Antibody substitutions against a conserved domain protein from Bacillota

Target, a conserved domain protein from Bacillota: MENIIGISEAARLIGIAEQPLRCMLKSNKCTFGVAYKREGSTRHIYRIDKNALDRCLKGEQNLFKN

Starting antibody Fv, numbered sequentially along each chain: VH: EVKLVESGGGLGQPGGSLRLSCATSGFTLNNGRANWARQPPGKALEWLGFIGSELDGLTTEYSASVKGRFTISRDNSQGILYLQMNTLRAEDSATYYCARVDDKGELYWGQGTSVTVSS VL: DVLMTQTPLSLPVSLGDQASISCRFSQSLDSSNGSTLLEWYLQKSGQSPKLLIYKVSNRASGVPDRFSGSGSGTDFTLKISRVEAEDLGVYYCFQRRLPPYTFGGGTKLEIK

The predicted pose of the binder on its target:
């Protein structure tokens, strides 16, 4: 079972463009995914929890942290 | 700003059909779960059904009062929700509302559209 | 299906009184994976319903702090600490935890 999805799939499921989604995740305020850099890298890695995103889409979980 | 506007209400005939639309904008979650409800004149609010997101397979649920007669659908590219009402009855006369969740999980409702089914 | 009872059906008050409205359910609305989706709405005469409380106890934007929600499991309460004229109307609880979703039958808050 694939529980972690990337930016392209998540943006499509939410119904927004990828760049706004990247900005949201980089702000470190999302409840459904994270953005981070590995040591020595300048590129962000995005990991989105499909189950958490589903709860947000159902209105069961806030999209953003308090 | 979140906005929902229902349209397509009016006069229907018993046994006939009517299609309602709900234009939505301003939601962070453009493809979130969406609902329809109604309120007959002088009566309580009644939930009618929902349609889920693509992530849950566009699953629908309906209240017993409309199951088999009404169909909820959505066009996510236009941000529009639909309620197809078939086999209309006098008791379907009501104000019809659509609703969607926002980023806090709050459910926002439109202003409603009126349907009258003449006897 | 979840059965629900909203009480009272009519609640006559004087301005400044405390008011309390109850919703009870045949099944628990508690969730291990998310929030309890129990909401309260106010509908004033000739208007659409307006959200007051979501997720049991959170006030919606612009809702005065005299409104409070509480409860868990099968029992939930809306309280108004000091009723004002703008609070008059019909109150509905709404659960959207267990499909099919259900509205309560309404409570008319009115002047004695």
């Amino acid at each position: 079972m694939e529980n972690i999805i990337g930016i392209s799939e998540a943006a499509r499921l939410i119904g927004i463009a990828e760049q706004p989604l990247r900005c949201m995740l980089k702000s470190n305020k999302c409840t459904f995914g994270v953005a981070y850099k590995r040591e020595g890298s300048t590129r962000h890695i995005y990991r989105i929890d499909k189950n958490a995103l589903d709860r947000c889409l159902k209105g069961e979980q806030n999209l953003f942290k308090n | 700003e979140v906005k929902l506007v229902e349209s397509g209400g009016g006069l229907g005939q018993p046994g006939g059909s009517l299609r309602l639309s709900c234009a939505t904008s301003g939601f962070t979650l453009n493809n979130g779960r969406a609902n329809w409800a109604r309120q007959p004149p002088g009566k309580a609010l009644e939930w009618l059904g929902f349609i889920g997101s693509e992530l849950d397979g566009l699953t629908t649920e309906y209240s017993a009062s409309v199951k088999g007669r009404f169909t909820i659908s959505r066009d996510n590219s236009q941000g529009i929700l639909y309620l197809q009402m078939n086999t209309l009855r006098a008791e379907d006369s009501a104000t019809y509302y659509c609703a969607r969740v926002d980023d806090k999980g709050e459910l926002y409702w439109g202003q409603g559209t009126s349907v009258t089914v003449s006897s | 299906d979840v059965l629900m009872t909203q009480t009272p059906l009519s609640l006559p008050v004087s301005l400044g009184d405390q008011a309390s409205i109850s919703c009870r359910f045949s099944q628990s609305l508690d969730s291990s994976n998310g929030s309890t989706l129990l909401e309260w709405y106010l509908q004033k005469s000739g208007q659409s319903p307006k959200l007051l409380i979501y997720k049991v106890s959170n006030r919606a934007s612009g809702v005065p702090d005299r409104f409070s929600g509480s409860g868990s499991g099968t029992d939930f309460t809306l309280k108004i600490s000091r009723v004002e004229a703008e609070d008059l109307g019909v109150y509905y609880c709404f659960q959207r935890r267990l499909p099919p979703y259900t509205f309560g039958g309404g409570t008319k808050l009115e002047i004695k």

Nothing was measured in the laboratory; every structure and every effect on binding was predicted by a model.

1. The heavy L29P variant's predicted grip on the target was far looser than before. In the starting design, heavy L29 in CDR-H1 lay against the hydrophobic target residues L57 and L63. Proline shortens the side chain and restricts the backbone, but the variant could not be placed reliably, so the contacts did not reveal what this parent failed to accommodate. The starting design remained the parent.

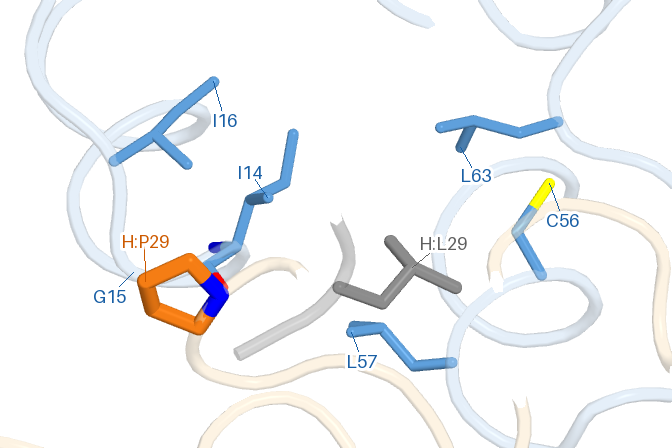
Heavy L29P laid onto the earlier pose near target I14, L57 and L63, with the old side chain gray, the new one orange and target residues blue. In every panel, a dashed line is a polar contact in that particular model; a bond that most other predictions lack is treated as absent in the text.

2. Where heavy L55F was made, the computed affinity slipped. Heavy L55 in CDR-H2 nestled among target L13, K50, L53, D54 and L57. Phenylalanine is also hydrophobic, but its larger, rigid ring may have fitted this hollow poorly. The variant's position was uncertain, and leucine stayed.

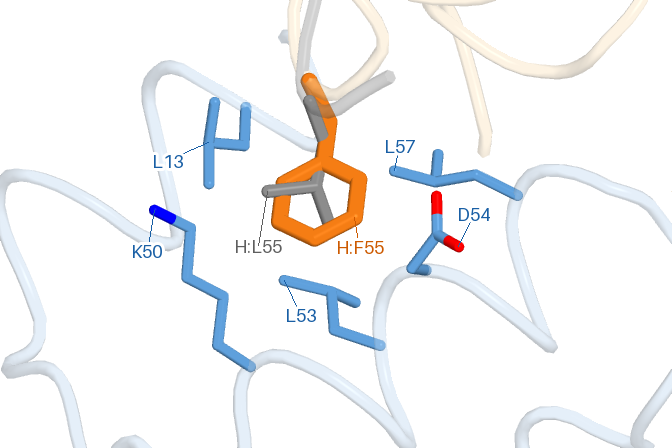
Heavy L55F among target L13, K50, L53, D54 and L57.

3. As a result of heavy N30D, predicted affinity decreased. Heavy N30 in CDR-H1 made a main-chain hydrogen bond with target I14, and its side chain bonded to the backbone of target G15. Aspartate has nearly the same shape but is charged and cannot donate a hydrogen bond, which may have mattered so close to the target's backbone. No dependable model of the complex emerged, and the substitution was dropped.

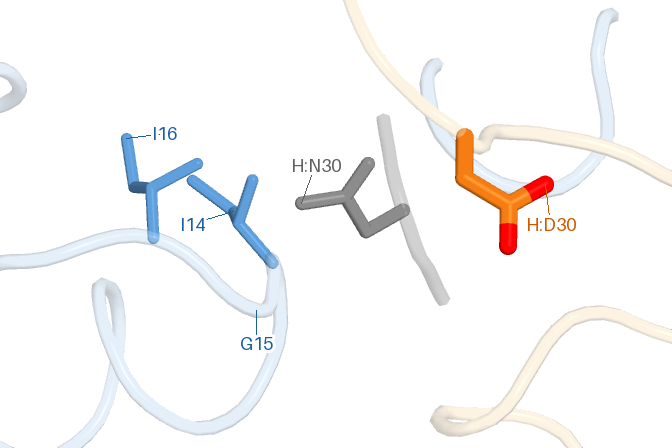
Heavy N30D beside target I14, G15 and I16.

4. For light R96K, the modelled binding verdict was steady. Light R96 in CDR-L3 only grazed target K58 and G59. In a different overall pose, the lysine hydrogen-bonded to the backbone of target K58 and formed a salt bridge with target E60. Attractive new contacts need not add up to a net gain, especially when the whole binder shifts. The parent was kept.

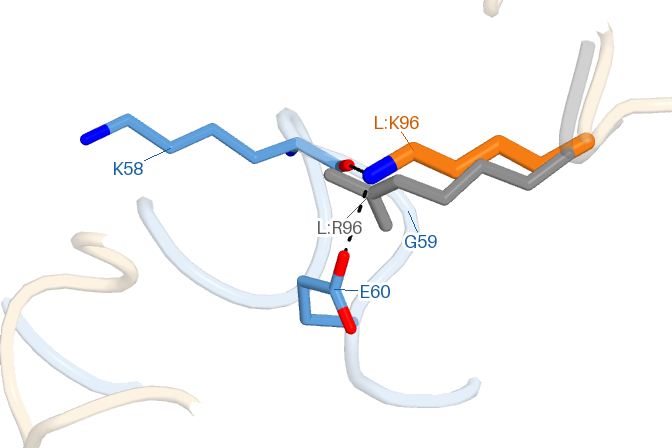
Light R96K near target K58, G59 and E60, with the old binder laid onto the new pose.

5. The heavy D56S + heavy K104R + light K55R variant was set against the parent, and its predicted binding was superior. Heavy D56 in CDR-H2 had sat close to target D54, acid facing acid, and serine replaced that pairing with a hydrogen bond. Heavy R104 in CDR-H3 brushed target N62 as the lysine had, and light R55 in CDR-L2 kept the hydrogen bond to the same residue. Light S35 also gained a bond to the backbone of target E60. Relief of charge repulsion was a plausible explanation, but no substitution was tested alone. All three went into the new parent.

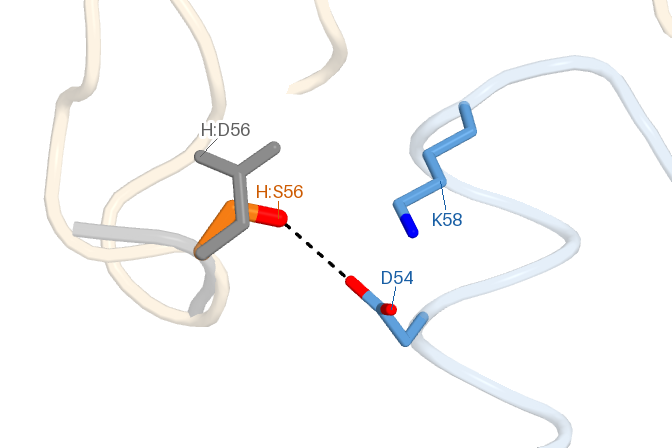
Heavy D56S beside target D54 and K58.

6. Against the target, heavy N31Y made for a much worse binder in the prediction. The side chain of heavy N31 in CDR-H1 hydrogen-bonded to the backbone of target R12 and L13, while its main chain paired with target I14. A tyrosine ring was probably too bulky for such a close approach. The model could not settle on a placement, and asparagine was retained.

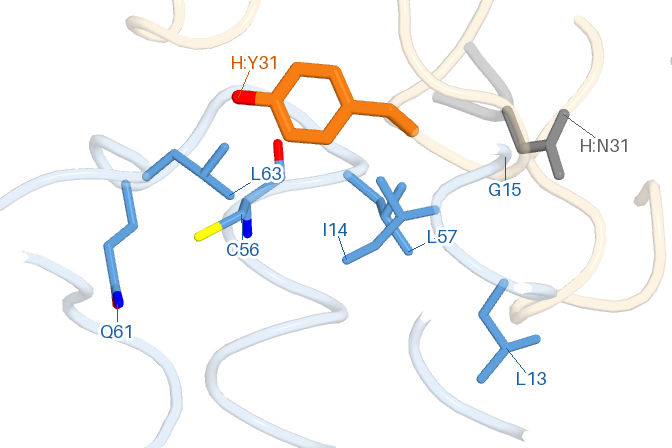
Heavy N31Y laid onto the earlier pose near target L13, I14, G15 and L57.

7. The heavy S56F variant's computed grip was far looser than the parent's. Phenylalanine could not supply the serine's hydrogen bond to target D54, and it would have put a large nonpolar ring beside a charged group. That mismatch was a likely cause, though there was no trustworthy structure to confirm it. Serine stayed.

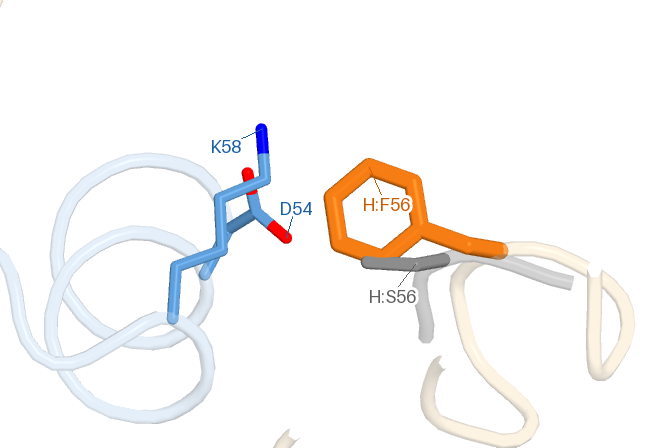
Heavy S56F next to target D54 and K58.

8. Where heavy E54D was made, predicted affinity fell sharply. Heavy E54 in CDR-H2 formed a salt bridge with target R12. Aspartate keeps the charge but holds it closer to the backbone, where it may have disturbed the loop or its neighbours. With no credible pose for the variant, the drop could not be pinned on the salt bridge itself. The parent was unchanged.

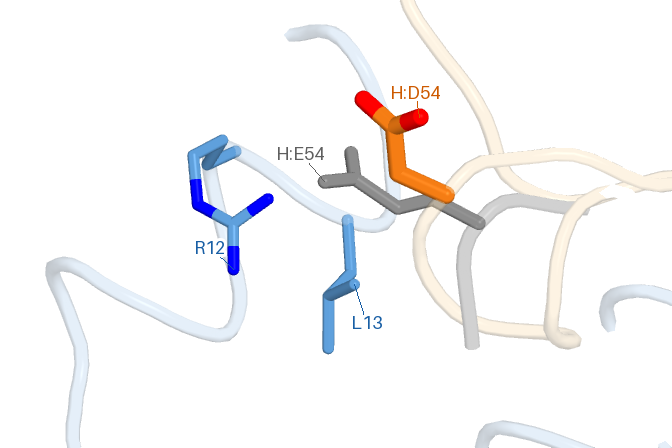
Heavy E54D laid onto the earlier pose beside target R12 and L13.

9. As a result of heavy N31Y + R33K + D103N, modelled affinity decreased greatly. Besides the contacts of heavy N31 described in step 6, the parent had heavy R33 in CDR-H1 against target K58 and heavy D103 in CDR-H3 against target L63 and F64. The variant's placement was unresolved. Heavy N31Y had caused a large drop alone, so this step said little about the other two substitutions. None was kept.

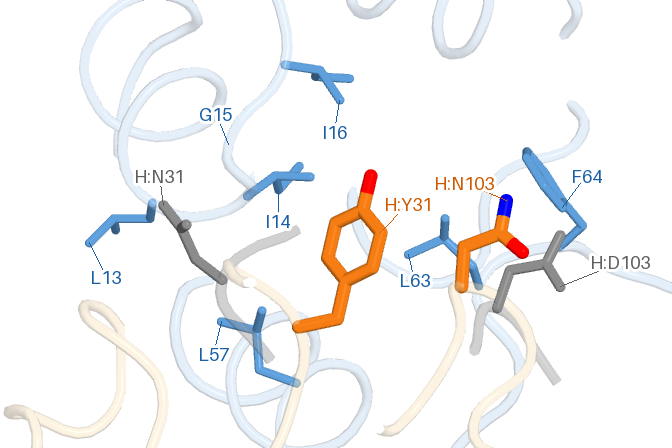
Heavy N31Y and D103N laid onto the earlier pose near target L13, I14, L63 and F64.

10. For heavy R33Y, the predicted binding verdict was an improvement. Arginine had placed a positive charge next to target K58. Tyrosine kept the main-chain bond with target L57, rested against target D54, L57 and K58, and hydrogen-bonded to target D54. The gain probably came from trading repulsion for a neutral ring with a well-placed hydroxyl. Nearby, heavy N31 switched its main-chain partner from target I14 to L13 and gained contact with target L13 and L57, while side-chain bonds from heavy N30 and N31 to the backbone of target G15 and R12, respectively, were lost. This variant became the parent.

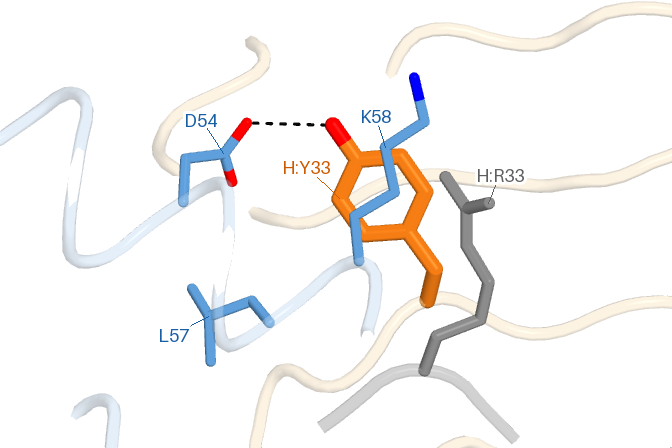
Heavy R33Y against target D54, L57 and K58.

11. The heavy E54T variant was compared with the parent, and its computed binding was essentially indistinguishable. Threonine gave up the salt bridge with target R12 and only skimmed target L13, which glutamate had leaned on. Heavy N31 also lost touch with target L57. The salt bridge therefore seemed dispensable in this parent, suggesting that step 8 reflected something particular to aspartate or to the earlier design. Glutamate stayed.

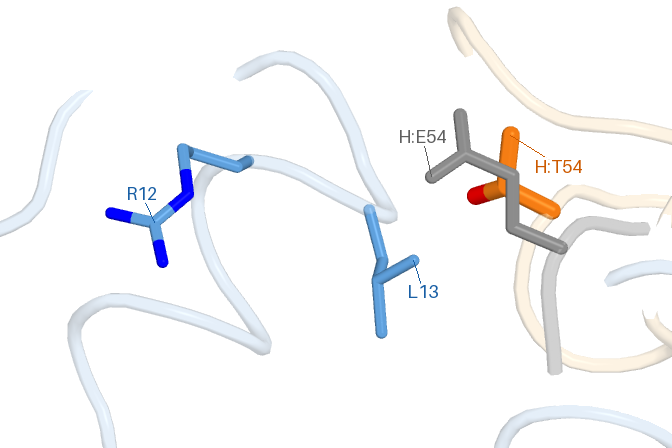
Heavy E54T beside target R12 and L13.

12. Against the target, heavy E54H + L55W + G105Y made for a far worse predicted binder. In the parent, heavy E54 paired with target R12, heavy L55 filled the hollow that now included target I5, and heavy G105 in CDR-H3 just reached target G59. No reliable arrangement was found for the variant. Crowding by tryptophan would agree with step 2, but three rings arrived together and none could be singled out. All were discarded.

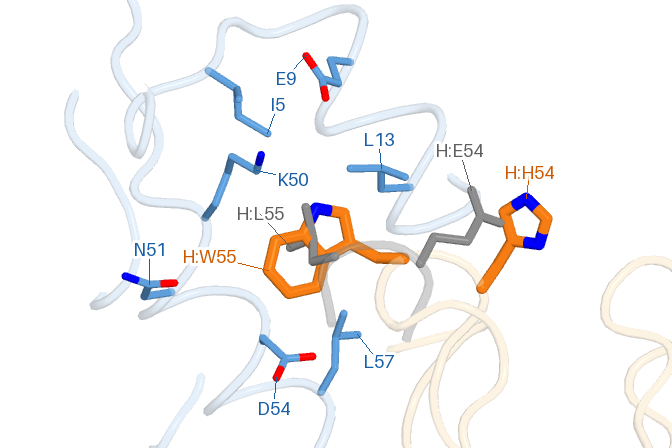
Heavy L55W and E54H near target I5, L13, K50, D54 and L57.

13. The heavy Y33L variant's modelled grip was far looser than before. Leucine kept the main-chain bond with target L57 and the contact with target K58, but lost tyrosine's hydrogen bond to target D54 and its packing against target D54 and L57. Heavy S53 lost its own bond to target D54, and heavy N31 and light L37 also gave up contacts, although heavy V101 gained one with target G59. Being uncharged was apparently not enough here; the ring and hydroxyl seemed to matter. Tyrosine was retained.

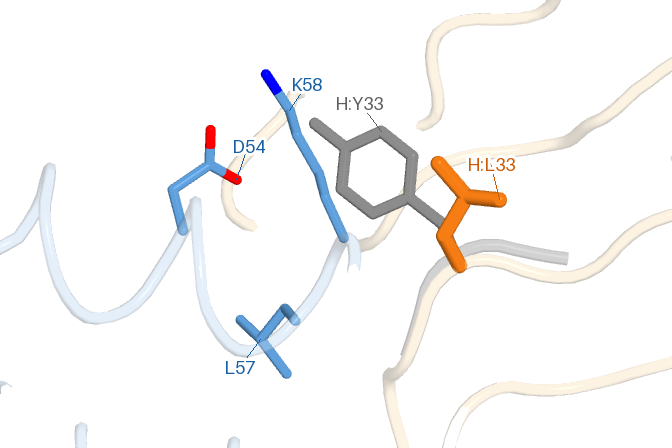
Heavy Y33L beside target D54, L57 and K58.

14. Where heavy L29P was made in the current parent, predicted affinity climbed. Proline kept leucine's contacts with target L57 and L63 but not the one with target I14, and heavy N31 drew away from target L57. In CDR-H3, heavy D103 gained packing against target F64, and heavy R104 against target N62. The same substitution had been very costly in step 1, so its effect depended on the changes from steps 5 and 10. Perhaps the loop now sat in a shape that proline could stabilize, though the contacts did not establish this. The variant became the parent.

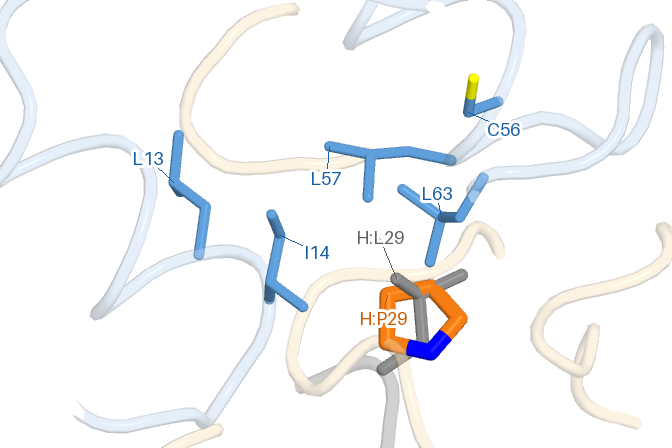
Heavy L29P near target L13, I14, L57 and L63.

15. As a result of heavy S53V, computed affinity decreased. Heavy S53 in CDR-H2 touched target L57 and hydrogen-bonded to target D54, and valine kept only the first of these. New contacts of heavy T28 with target F64 and heavy N30 with target G15 apparently did not make up for the missing hydroxyl. Serine stayed.

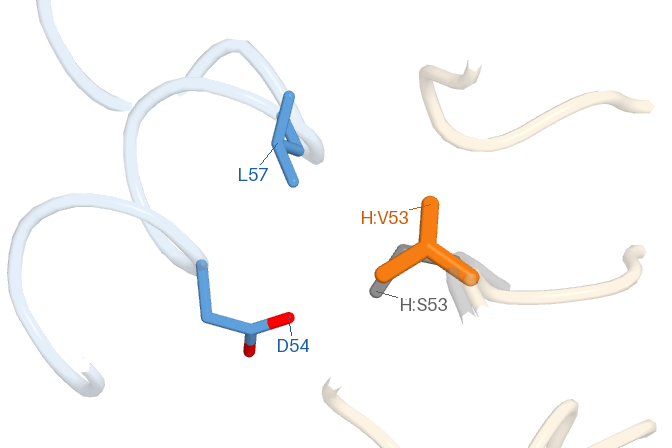
Heavy S53V beside target D54 and L57.

16. For heavy P29A, the predicted verdict was that binding worsened. Alanine made only glancing contact with target I14, L57 and L63, whereas proline had sat firmly against the last two. Heavy N30 lost a main-chain bond with target L13, and heavy R104 its packing against target N62. Proline's benefit thus seemed to come from its ring, through packing or rigidity, and not simply from being smaller than leucine. It was kept.

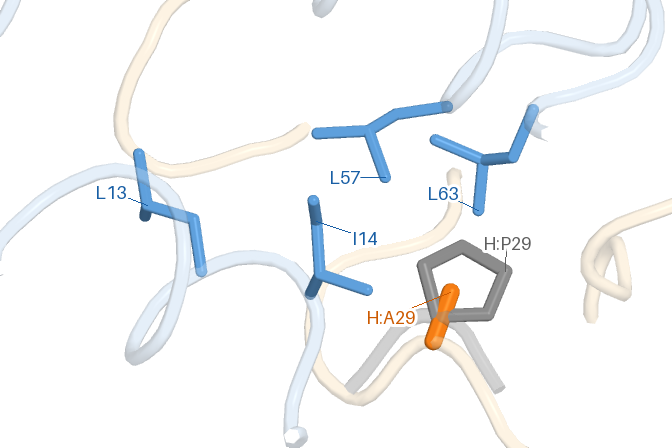
Heavy P29A near target L13, I14, L57 and L63.

17. The heavy L55R variant was set against the parent, and its modelled binding was inferior. Arginine formed a salt bridge with target D54, but brought its charge close to target K50 and lost leucine's packing against target I5, L53 and D54. Heavy Y33 and S53 both lost their hydrogen bonds to target D54. The salt bridge probably cost more than it returned, and leucine remained.

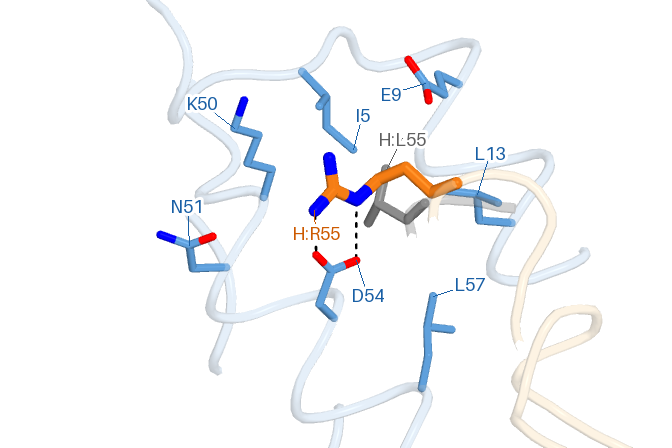
Heavy L55R among target I5, L13, K50, D54 and L57.

18. Against the target, heavy T28Y + G32I + Y33M made for a much worse binder in the model. In CDR-H1, heavy T28 had lightly touched target I14, L63 and F64, and heavy G32 had skirted target L57. Methionine removed the ring and hydroxyl that seemed valuable in step 13, while the other substitutions added bulk. The variant could not be positioned with any certainty, and the effects could not be separated. The parent stood.

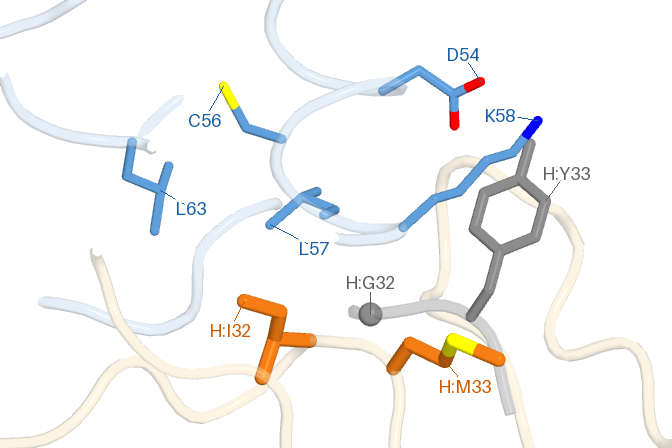
Heavy Y33M and G32I near target D54, L57, K58 and L63.

The best design was the parent from step 14, carrying heavy L29P + R33Y + D56S + K104R and light K55R. It was predicted to bind far better than the starting design, and its interface was modelled with confidence.

Final design: VH: EVKLVESGGGLGQPGGSLRLSCATSGFTPNNGYANWARQPPGKALEWLGFIGSELSGLTTEYSASVKGRFTISRDNSQGILYLQMNTLRAEDSATYYCARVDDRGELYWGQGTSVTVSS VL: DVLMTQTPLSLPVSLGDQASISCRFSQSLDSSNGSTLLEWYLQKSGQSPKLLIYRVSNRASGVPDRFSGSGSGTDFTLKISRVEAEDLGVYYCFQRRLPPYTFGGGTKLEIK

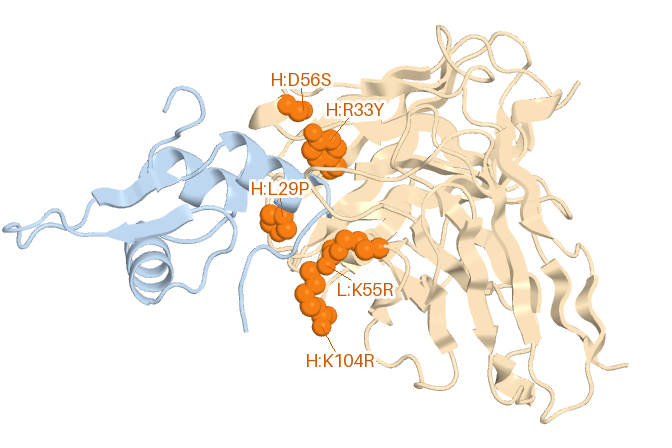
The whole final complex, with the target pale blue, the binder pale orange and side chains that differ from the start as orange spheres.

The predictions favored an interface carried largely by heavy CDR-H1 and CDR-H2. Target D54 was best met by neutral hydrogen-bond donors: tyrosine at heavy 33, whose ring also covered target L57 and K58, and serine at heavy 53. A small polar residue at heavy 56 appeared to suit the same area. Leucine was preferred at heavy 55, in the hollow by target I5, L13 and L53. Asparagines at heavy 30 and 31 suited the close main-chain pairing with target L13 and I14. Proline at heavy 29 fitted against target L57 and L63, but helped only once the other substitutions were present.

Heavy D103 and R104 and light S35, L37, R55 and R96 met the target stretch from K58 to F64, often through its backbone, though their individual worth was largely untested. The salt bridge from heavy 54 to target R12 appeared optional, since threonine served about as well, yet aspartate there fared badly.

The predictions argued against like charges facing target D54 or K58, aromatic rings at heavy 31, 55 or 56, an acid at heavy 30, and giving up the hydroxyl-bearing residues at heavy 33 or 53. They also disfavored gaining a salt bridge at the expense of close packing and existing hydrogen bonds.